Mutating a minibinder against a Sphingobacteriaceae DUF4142 protein

The target was a DUF4142 domain-containing protein from Sphingobacteriaceae.

Target sequence: MLLRIKQTTMDTQYSFQANLFSLNYWRIMQAFFCCWLLCTSCHKEDTGAYALSSEAFYAMAVSEQKYQQLLNEELSKITSHVRFPEIAKQRIEKSKKYMSELNSVVGVFAEDSSTAIGDENMERLIRLRKLAGDNFKKELVRMTIESDQQLISIHVRAVSPTGAKDPRLRDWAEQMMPTLTENLAEIQLLR

Starting binder: MSKKTRKRLERVKRFLYAQMEDLVKAYEEVGDSDEDLQRFLKVLIMGLVMAAIGISRILKEDE

Here is the predicted structure of the unmutated complex.
Amino acid sequence: MLLRIKQTTMDTQYSFQANLFSLNYWRIMQAFFCCWLLCTSCHKEDTGAYALSSEAFYAMAVSEQKYQQLLNEELSKITSHVRFPEIAKQRIEKSKKYMSELNSVVGVFAEDSSTAIGDENMERLIRLRKLAGDNFKKELVRMTIESDQQLISIHVRAVSPTGAKDPRLRDWAEQMMPTLTENLAEIQLLR
Amino acid sequence: MSKKTRKRLERVKRFLYAQMEDLVKAYEEVGDSDEDLQRFLKVLIMGLVMAAIGISRILKEDE
Repeated sequence: MLLRIKQTTMDTQYSFQANLFSLNYWRIMQAFFCCWLLCTSCHKEDTGAYALSSEAFYAMAVSEQKYQQLLNEELSKITSHVRFPEIAKQRIEKSKKYMSELNSVVGVFAEDSSTAIGDENMERLIRLRKLAGDNFKKELVRMTIESDQQLISIHVRAVSPTGAKDPRLRDWAEQMMPTLTENLAEIQLLR
Repeated sequence: MSKKTRKRLERVKRFLYAQMEDLVKAYEEVGDSDEDLQRFLKVLIMGLVMAAIGISRILKEDE
């Protein structure tokens, strides 16, 4: 049983890696880049079918921001390393600014406090609280990185061709991208 | 920068966001089933994000 599992895992991992990260995959990425260059020459007047409501974007963004607020609070409690409280403080202030701007762009009636942290993120928080010491610190940083990546993905959706119906929200979501990528780069330094 | 060049950069940026959307959808479909593929998709998405930010900075400087 152990030998079958070990051998099967190695064979599956090797075959999977060879198929996905092989020269064929690299060639697919090269073809993608070449097609991208040609598309700049052969333009179509494809306007996106903007389908994302401001309410749907707001719910996703607020849910992730509430999750990040809990993560940032935990980061601020790690006193064994001076950079943790410093980064946490900056992230908390940027989160407040983010929420203020989001509320302004979406409108005053977007104060629905019923938006909750998603079930998967809540389960991650429960598991995190069972860890201690270096394991807690490492997992907290990993979760924060993944949340920053998720928020960037939410903003990509808003700016995409099927993105936000409201052009002011699309513009704001795009304008925030440098800040979101800076937040990600900063937390990655704690890895 | 000419109006023609500006429009071409804007089209490239829109194309990048279309590609990012497809990659985000692929990332969501993969989930936790393939850690190596997830990592690869994250790298690609971030690369396209940085390219789009670069184009936006060029367009802003022309204003």

All structures here were modeled, so every effect on binding is a prediction rather than a measurement.

The first candidate carried Glu21Phe, replacing a glutamate in the binder's first helix that hydrogen-bonded to target Ser160 and Thr162. Predicted affinity was far lower, and no reliable binding mode emerged. Phenylalanine cannot make those bonds, which the starting sequence may have depended on.

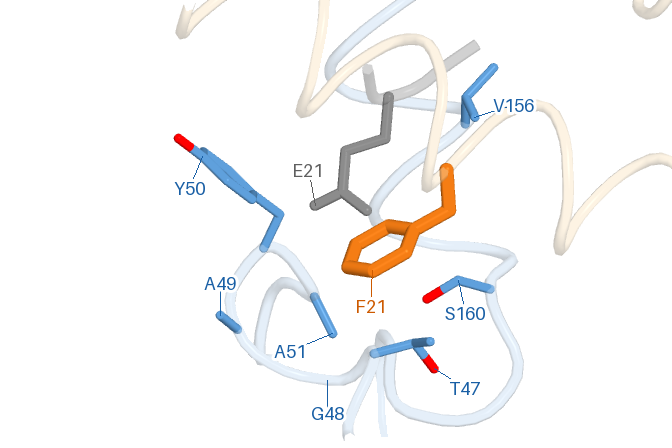
Glu21Phe near target Tyr50, Val156 and Ser160, with the old side chain gray, the new one orange and target residues blue. These views use one predicted model apiece and draw its polar contacts as dashes; only those that persist from model to model count as bonds in the text.

Next came Arg11Tyr, Tyr17Pro, Asp34Thr and Leu44Phe. Binder Tyr17 had rested against target Val156, Val159 and Glu174, and Leu44 against target Met29; the other two lacked stable contacts. The set ranked far worse and could not be placed with confidence. A proline inside the first helix is a natural suspect, though its effect was not isolated.

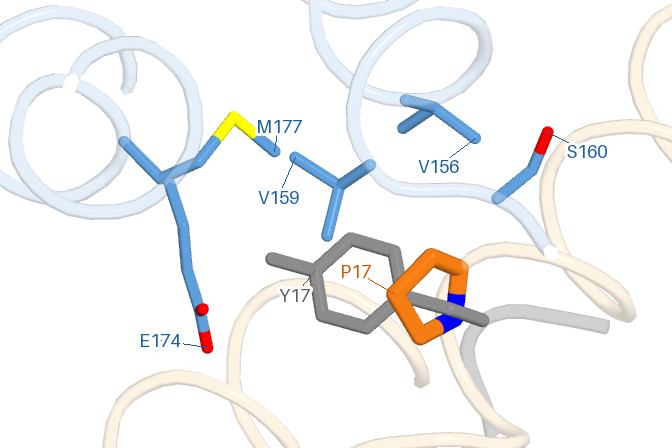
Tyr17Pro overlaid on the earlier pose, beside target Val156, Val159 and Glu174.

Asp22Glu lengthened a first-helix side chain that had no lasting contact with the target. The ranking was essentially unchanged, and the starting binder remained the parent sequence. Glu22 also stayed clear of the target, while the binder shifted and its Glu28 lost a salt bridge to target Arg157, suggesting that this bridge mattered little.

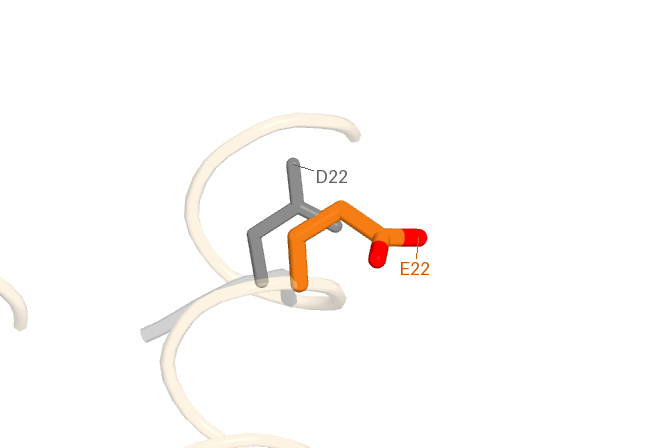
Asp22Glu, with no target residue close enough to draw.

Another candidate combined Val12Thr, Tyr17Leu, Glu28Trp and Ile53Trp. Binder Val12 had no regular partner, but the other mutations replaced the Tyr17 ring, the bridge to Arg157, and a second-helix isoleucine lying against target Met177, Pro178 and Thr181. It was far inferior by the score, with an uncertain pose. Several packing surfaces changed at once, so no single mutation can be blamed.

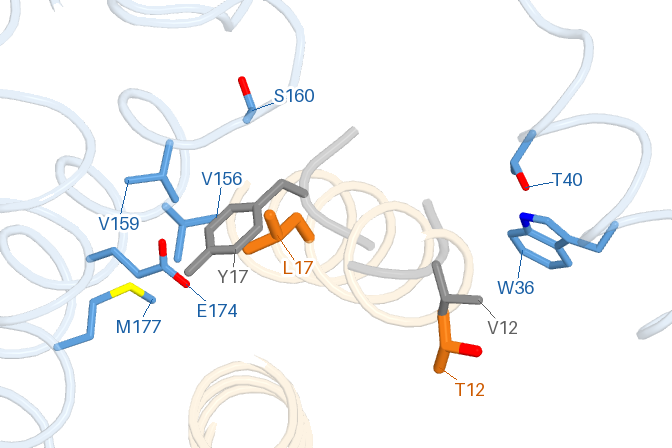
Tyr17Leu and Val12Thr, with target Trp36, Val156, Val159 and Glu174.

Lys13Gln, Leu16Phe, Tyr17Phe and Ala18Lys all fell in the first helix. Besides Tyr17, they replaced a lysine paired with target Glu174, an alanine touching target Pro161, and a leucine without a steady partner. Together they were predicted to weaken binding greatly. The model found no convincing placement, perhaps partly because a salt bridge was removed and a long lysine took a small residue's place.

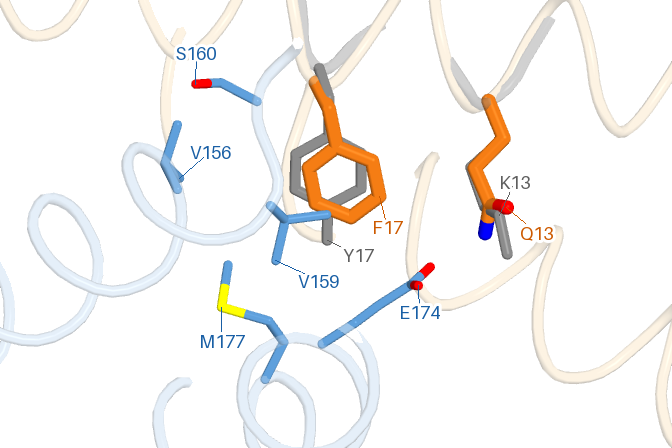
Tyr17Phe and Lys13Gln overlaid on the earlier pose, near target Val156, Val159 and Glu174.

Leu16Val, Asp34Met, Phe40Tyr and Ile53Tyr followed. Binder Phe40 had touched target Tyr25 and Ile53 the patch around target Pro178, while the other two made no consistent contact. Predicted affinity fell sharply, again without a dependable pose. Aromatic rings may be too bulky at position 53, but both had arrived with other mutations.

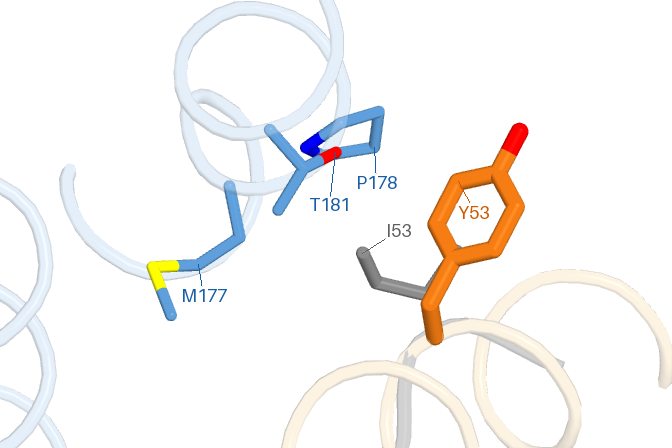
Ile53Tyr overlaid on the earlier pose, facing target Met177, Pro178 and Thr181.

Tyr17Phe was then tested alone, removing just the hydroxyl from the ring that lay on target Val156, Val159 and Glu174. This candidate ranked far worse. Phe17 kept Val159 and Glu174 but traded Val156 for Met177. The hydroxyl may help position the ring near the acidic Glu174, although the contacts do not explain so large a drop.

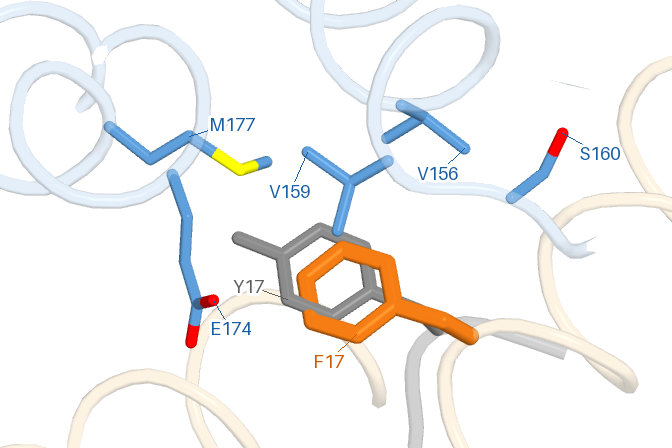
Tyr17Phe among target Val156, Val159, Glu174 and Met177.

Val24Ile added one carbon to a first-helix residue sitting on target Ser153 and Val156. It was predicted to strengthen binding and became the parent sequence. Ile24 kept both partners, and the binder shifted so that its Arg14 formed a salt bridge with target Asp46. Snugger hydrophobic packing, the new bridge, or both could account for the gain.

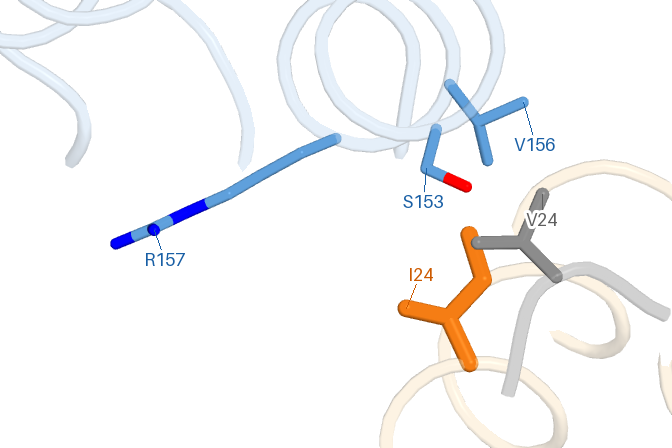
Val24Ile beside target Ser153, Val156 and Arg157.

In the second helix, Lys42Trp replaced a lysine that touched only target Gln149. Predicted affinity was higher, and the mutation was carried forward. Trp42 reached target Ile152 and Leu184 as well as Gln149. As the pose adjusted, binder Tyr27 gained a hydrogen bond to Gln149 and Ile53 left target Thr181. The broad indole probably covered this hydrophobic patch better than a flexible, charged chain.

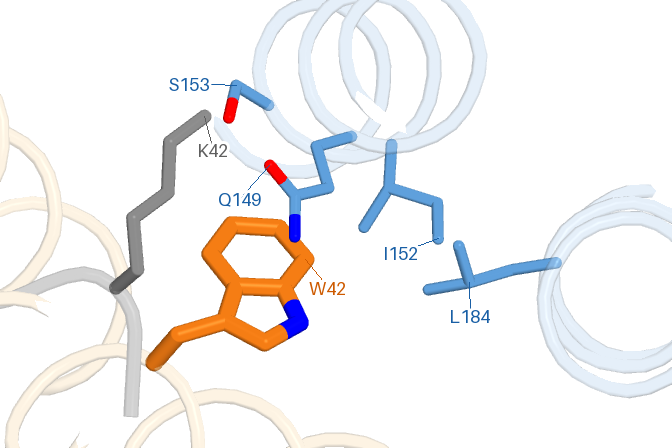
Lys42Trp with target Gln149, Ile152 and Leu184.

Trp42Asn put a small amide in place of the ring spanning target Gln149, Ile152 and Leu184. The result was inferior by the score. Asn42 only grazed Gln149, and binder Tyr27 lost its hydrogen bond. Binder Ile53 regained target Thr181, but that apparently could not offset the uncovered patch.

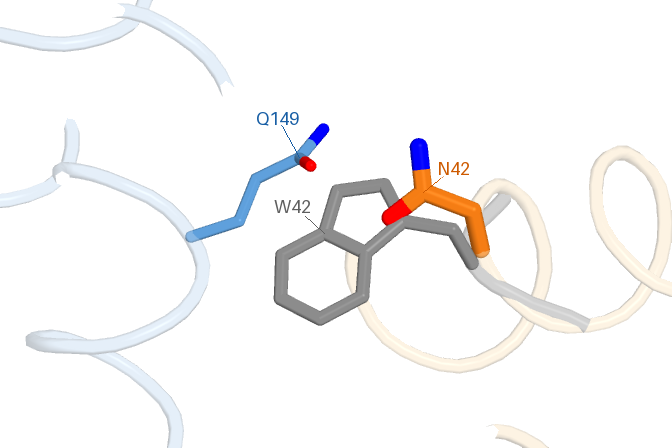
Trp42Asn near target Gln149, with the old binder overlaid on the new pose.

Ile24Trp enlarged the binder residue resting on target Ser153 and Val156. It ranked worse than the parent sequence. Trp24 kept those contacts and added target Gln149, but binder Trp42 came off target Ile152. The two large rings may have competed for neighboring space.

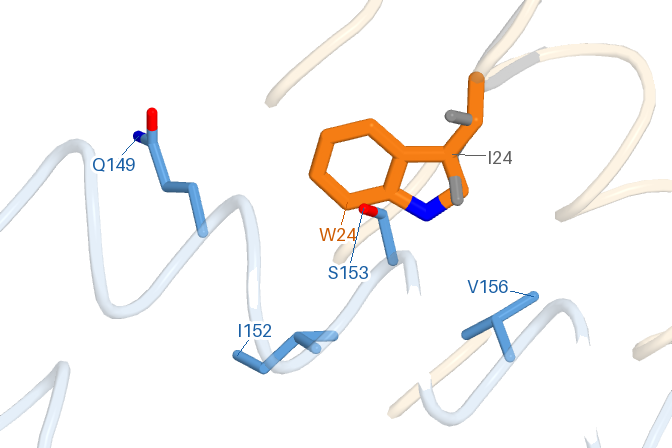
Ile24Trp near target Gln149, Ile152, Ser153 and Val156, with the old binder overlaid on the new pose.

Ile53Val shortened a side chain that now touched target Met177 and Pro178. The mutation was predicted to weaken binding. Val53 retained only Pro178, presumably lacking the reach to cover the methionine too.

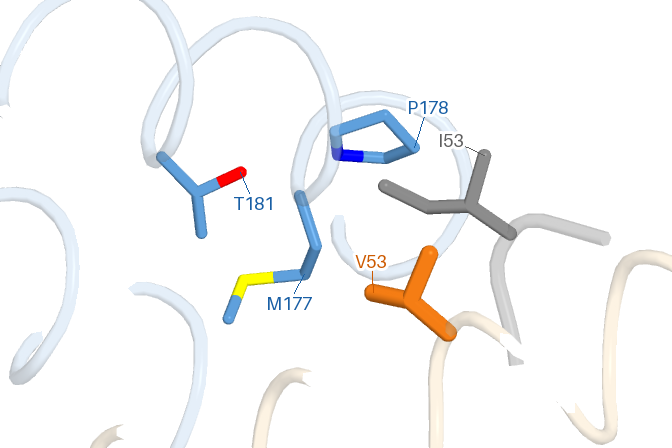
Ile53Val opposite target Met177, Pro178 and Thr181.

Trp42Ser exchanged the binder's indole over target Gln149, Ile152 and Leu184 for a short polar group. Predicted affinity was much lower. Ser42 hydrogen-bonded to Gln149, and in a shifted pose binder Tyr17 bonded to target Glu174, among other new contacts. However, binder Glu21 and Tyr27 lost bonds to target Thr162 and Gln149, and binder Met46 left Ile152. The new polar contacts seem to have been a poor substitute for hydrophobic coverage.

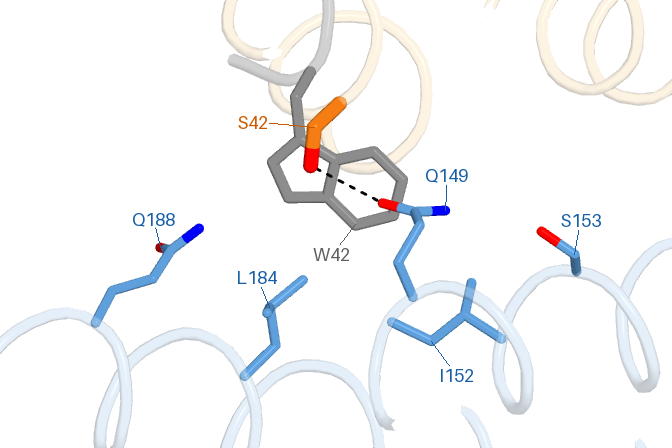
Trp42Ser with target Gln149, Ile152, Leu184 and Gln188.

The next candidate brought together Glu21Phe, Glu28Asp, Gly47Asp and Ser56Arg. Binder Glu21 had hydrogen-bonded to target Ser160 and Thr162, and Ser56 to target Glu174; Glu28 and Gly47 had no stable partners in this parent sequence. The combination was superior by the score, and all four were kept. Phe21 lay against target Arg157 and Ser160, while Arg56 formed salt bridges with target Asp171 and Glu174 and touched Gln175. Neither aspartate engaged the target. Arginine plausibly suited that acidic patch, but the credit cannot be divided. Glu21Phe alone had ranked far worse in the starting binder, so its effect apparently depended on the surrounding sequence.

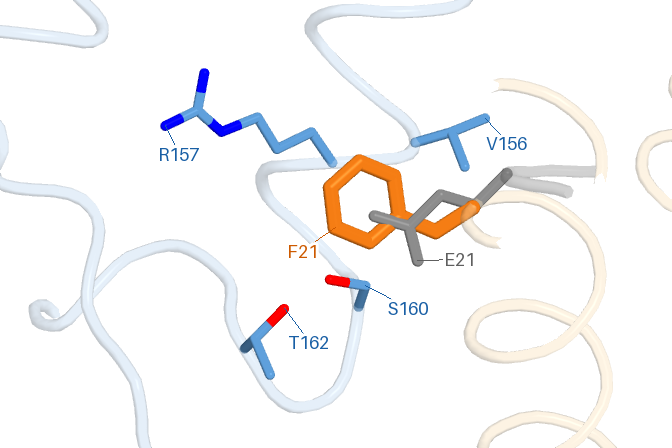
Glu21Phe beside target Arg157, Ser160 and Thr162.

Phe21Tyr, Phe40Trp, Leu44Tyr and Ile53Met were tried together. Binder Phe21 had touched target Arg157 and Ser160, and Ile53 target Met177 and Pro178, while Phe40 and Leu44 no longer made steady contact. Predicted affinity was about the same, and the parent sequence was retained. Tyr21 added a hydrogen bond to Arg157, Tyr44 reached target Met29, Met53 kept the isoleucine's partners, and Trp40 stayed unengaged. Binder Arg14 lost a hydrogen bond to target Tyr50 and binder Met50 left target Thr181, so gains and losses may have canceled.

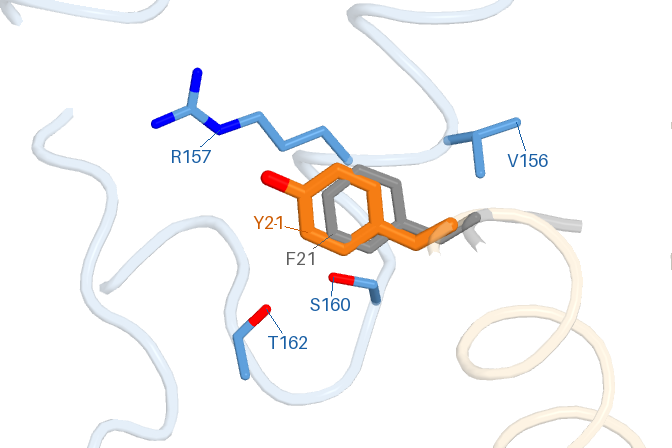
Phe21Tyr near target Val156, Arg157 and Ser160.

The best design carried Glu21Phe, Val24Ile, Glu28Asp, Lys42Trp, Gly47Asp and Ser56Arg. It ranked far better than the starting binder, with a confidently modeled interface.

Final binder: MSKKTRKRLERVKRFLYAQMFDLIKAYDEVGDSDEDLQRFLWVLIMDLVMAAIGIRRILKEDE

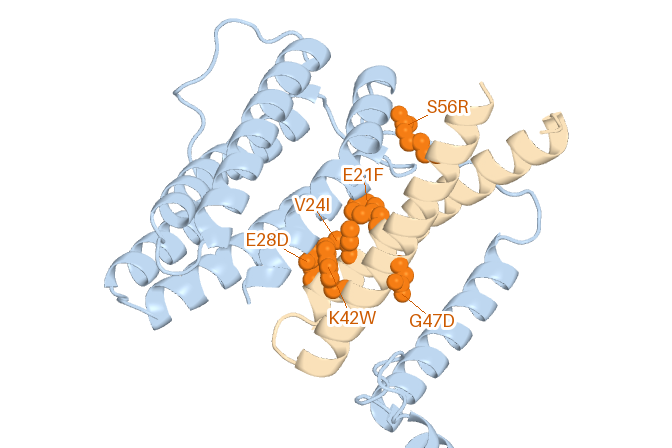
The final complex, with the target pale blue, the binder pale orange and the mutated side chains as orange spheres.

For this target, the predictions favor a hydrophobic center bordered by complementary charges. On the binder's first helix, that means tyrosine at 17 against target Val156, Val159 and Glu174, with Met20 and a medium-sized isoleucine at 24 also covering Val156. On the second, it means tryptophan at 42 over target Ile152 and Leu184, nonpolar Met46, Val49 and Met50 alongside, and a residue at 53 long enough to reach target Met177. At the edges, binder Lys13 and Arg56 met the target's Asp171 and Glu174 patch, Arg14 paired with target Asp46, and Tyr27 bonded to target Gln149, though none was tested alone. The predictions argue against replacing Tyr17 even with phenylalanine, small polar residues at 42, tryptophan at 24, valine at 53, and assuming that an aromatic at 21 will suit every background.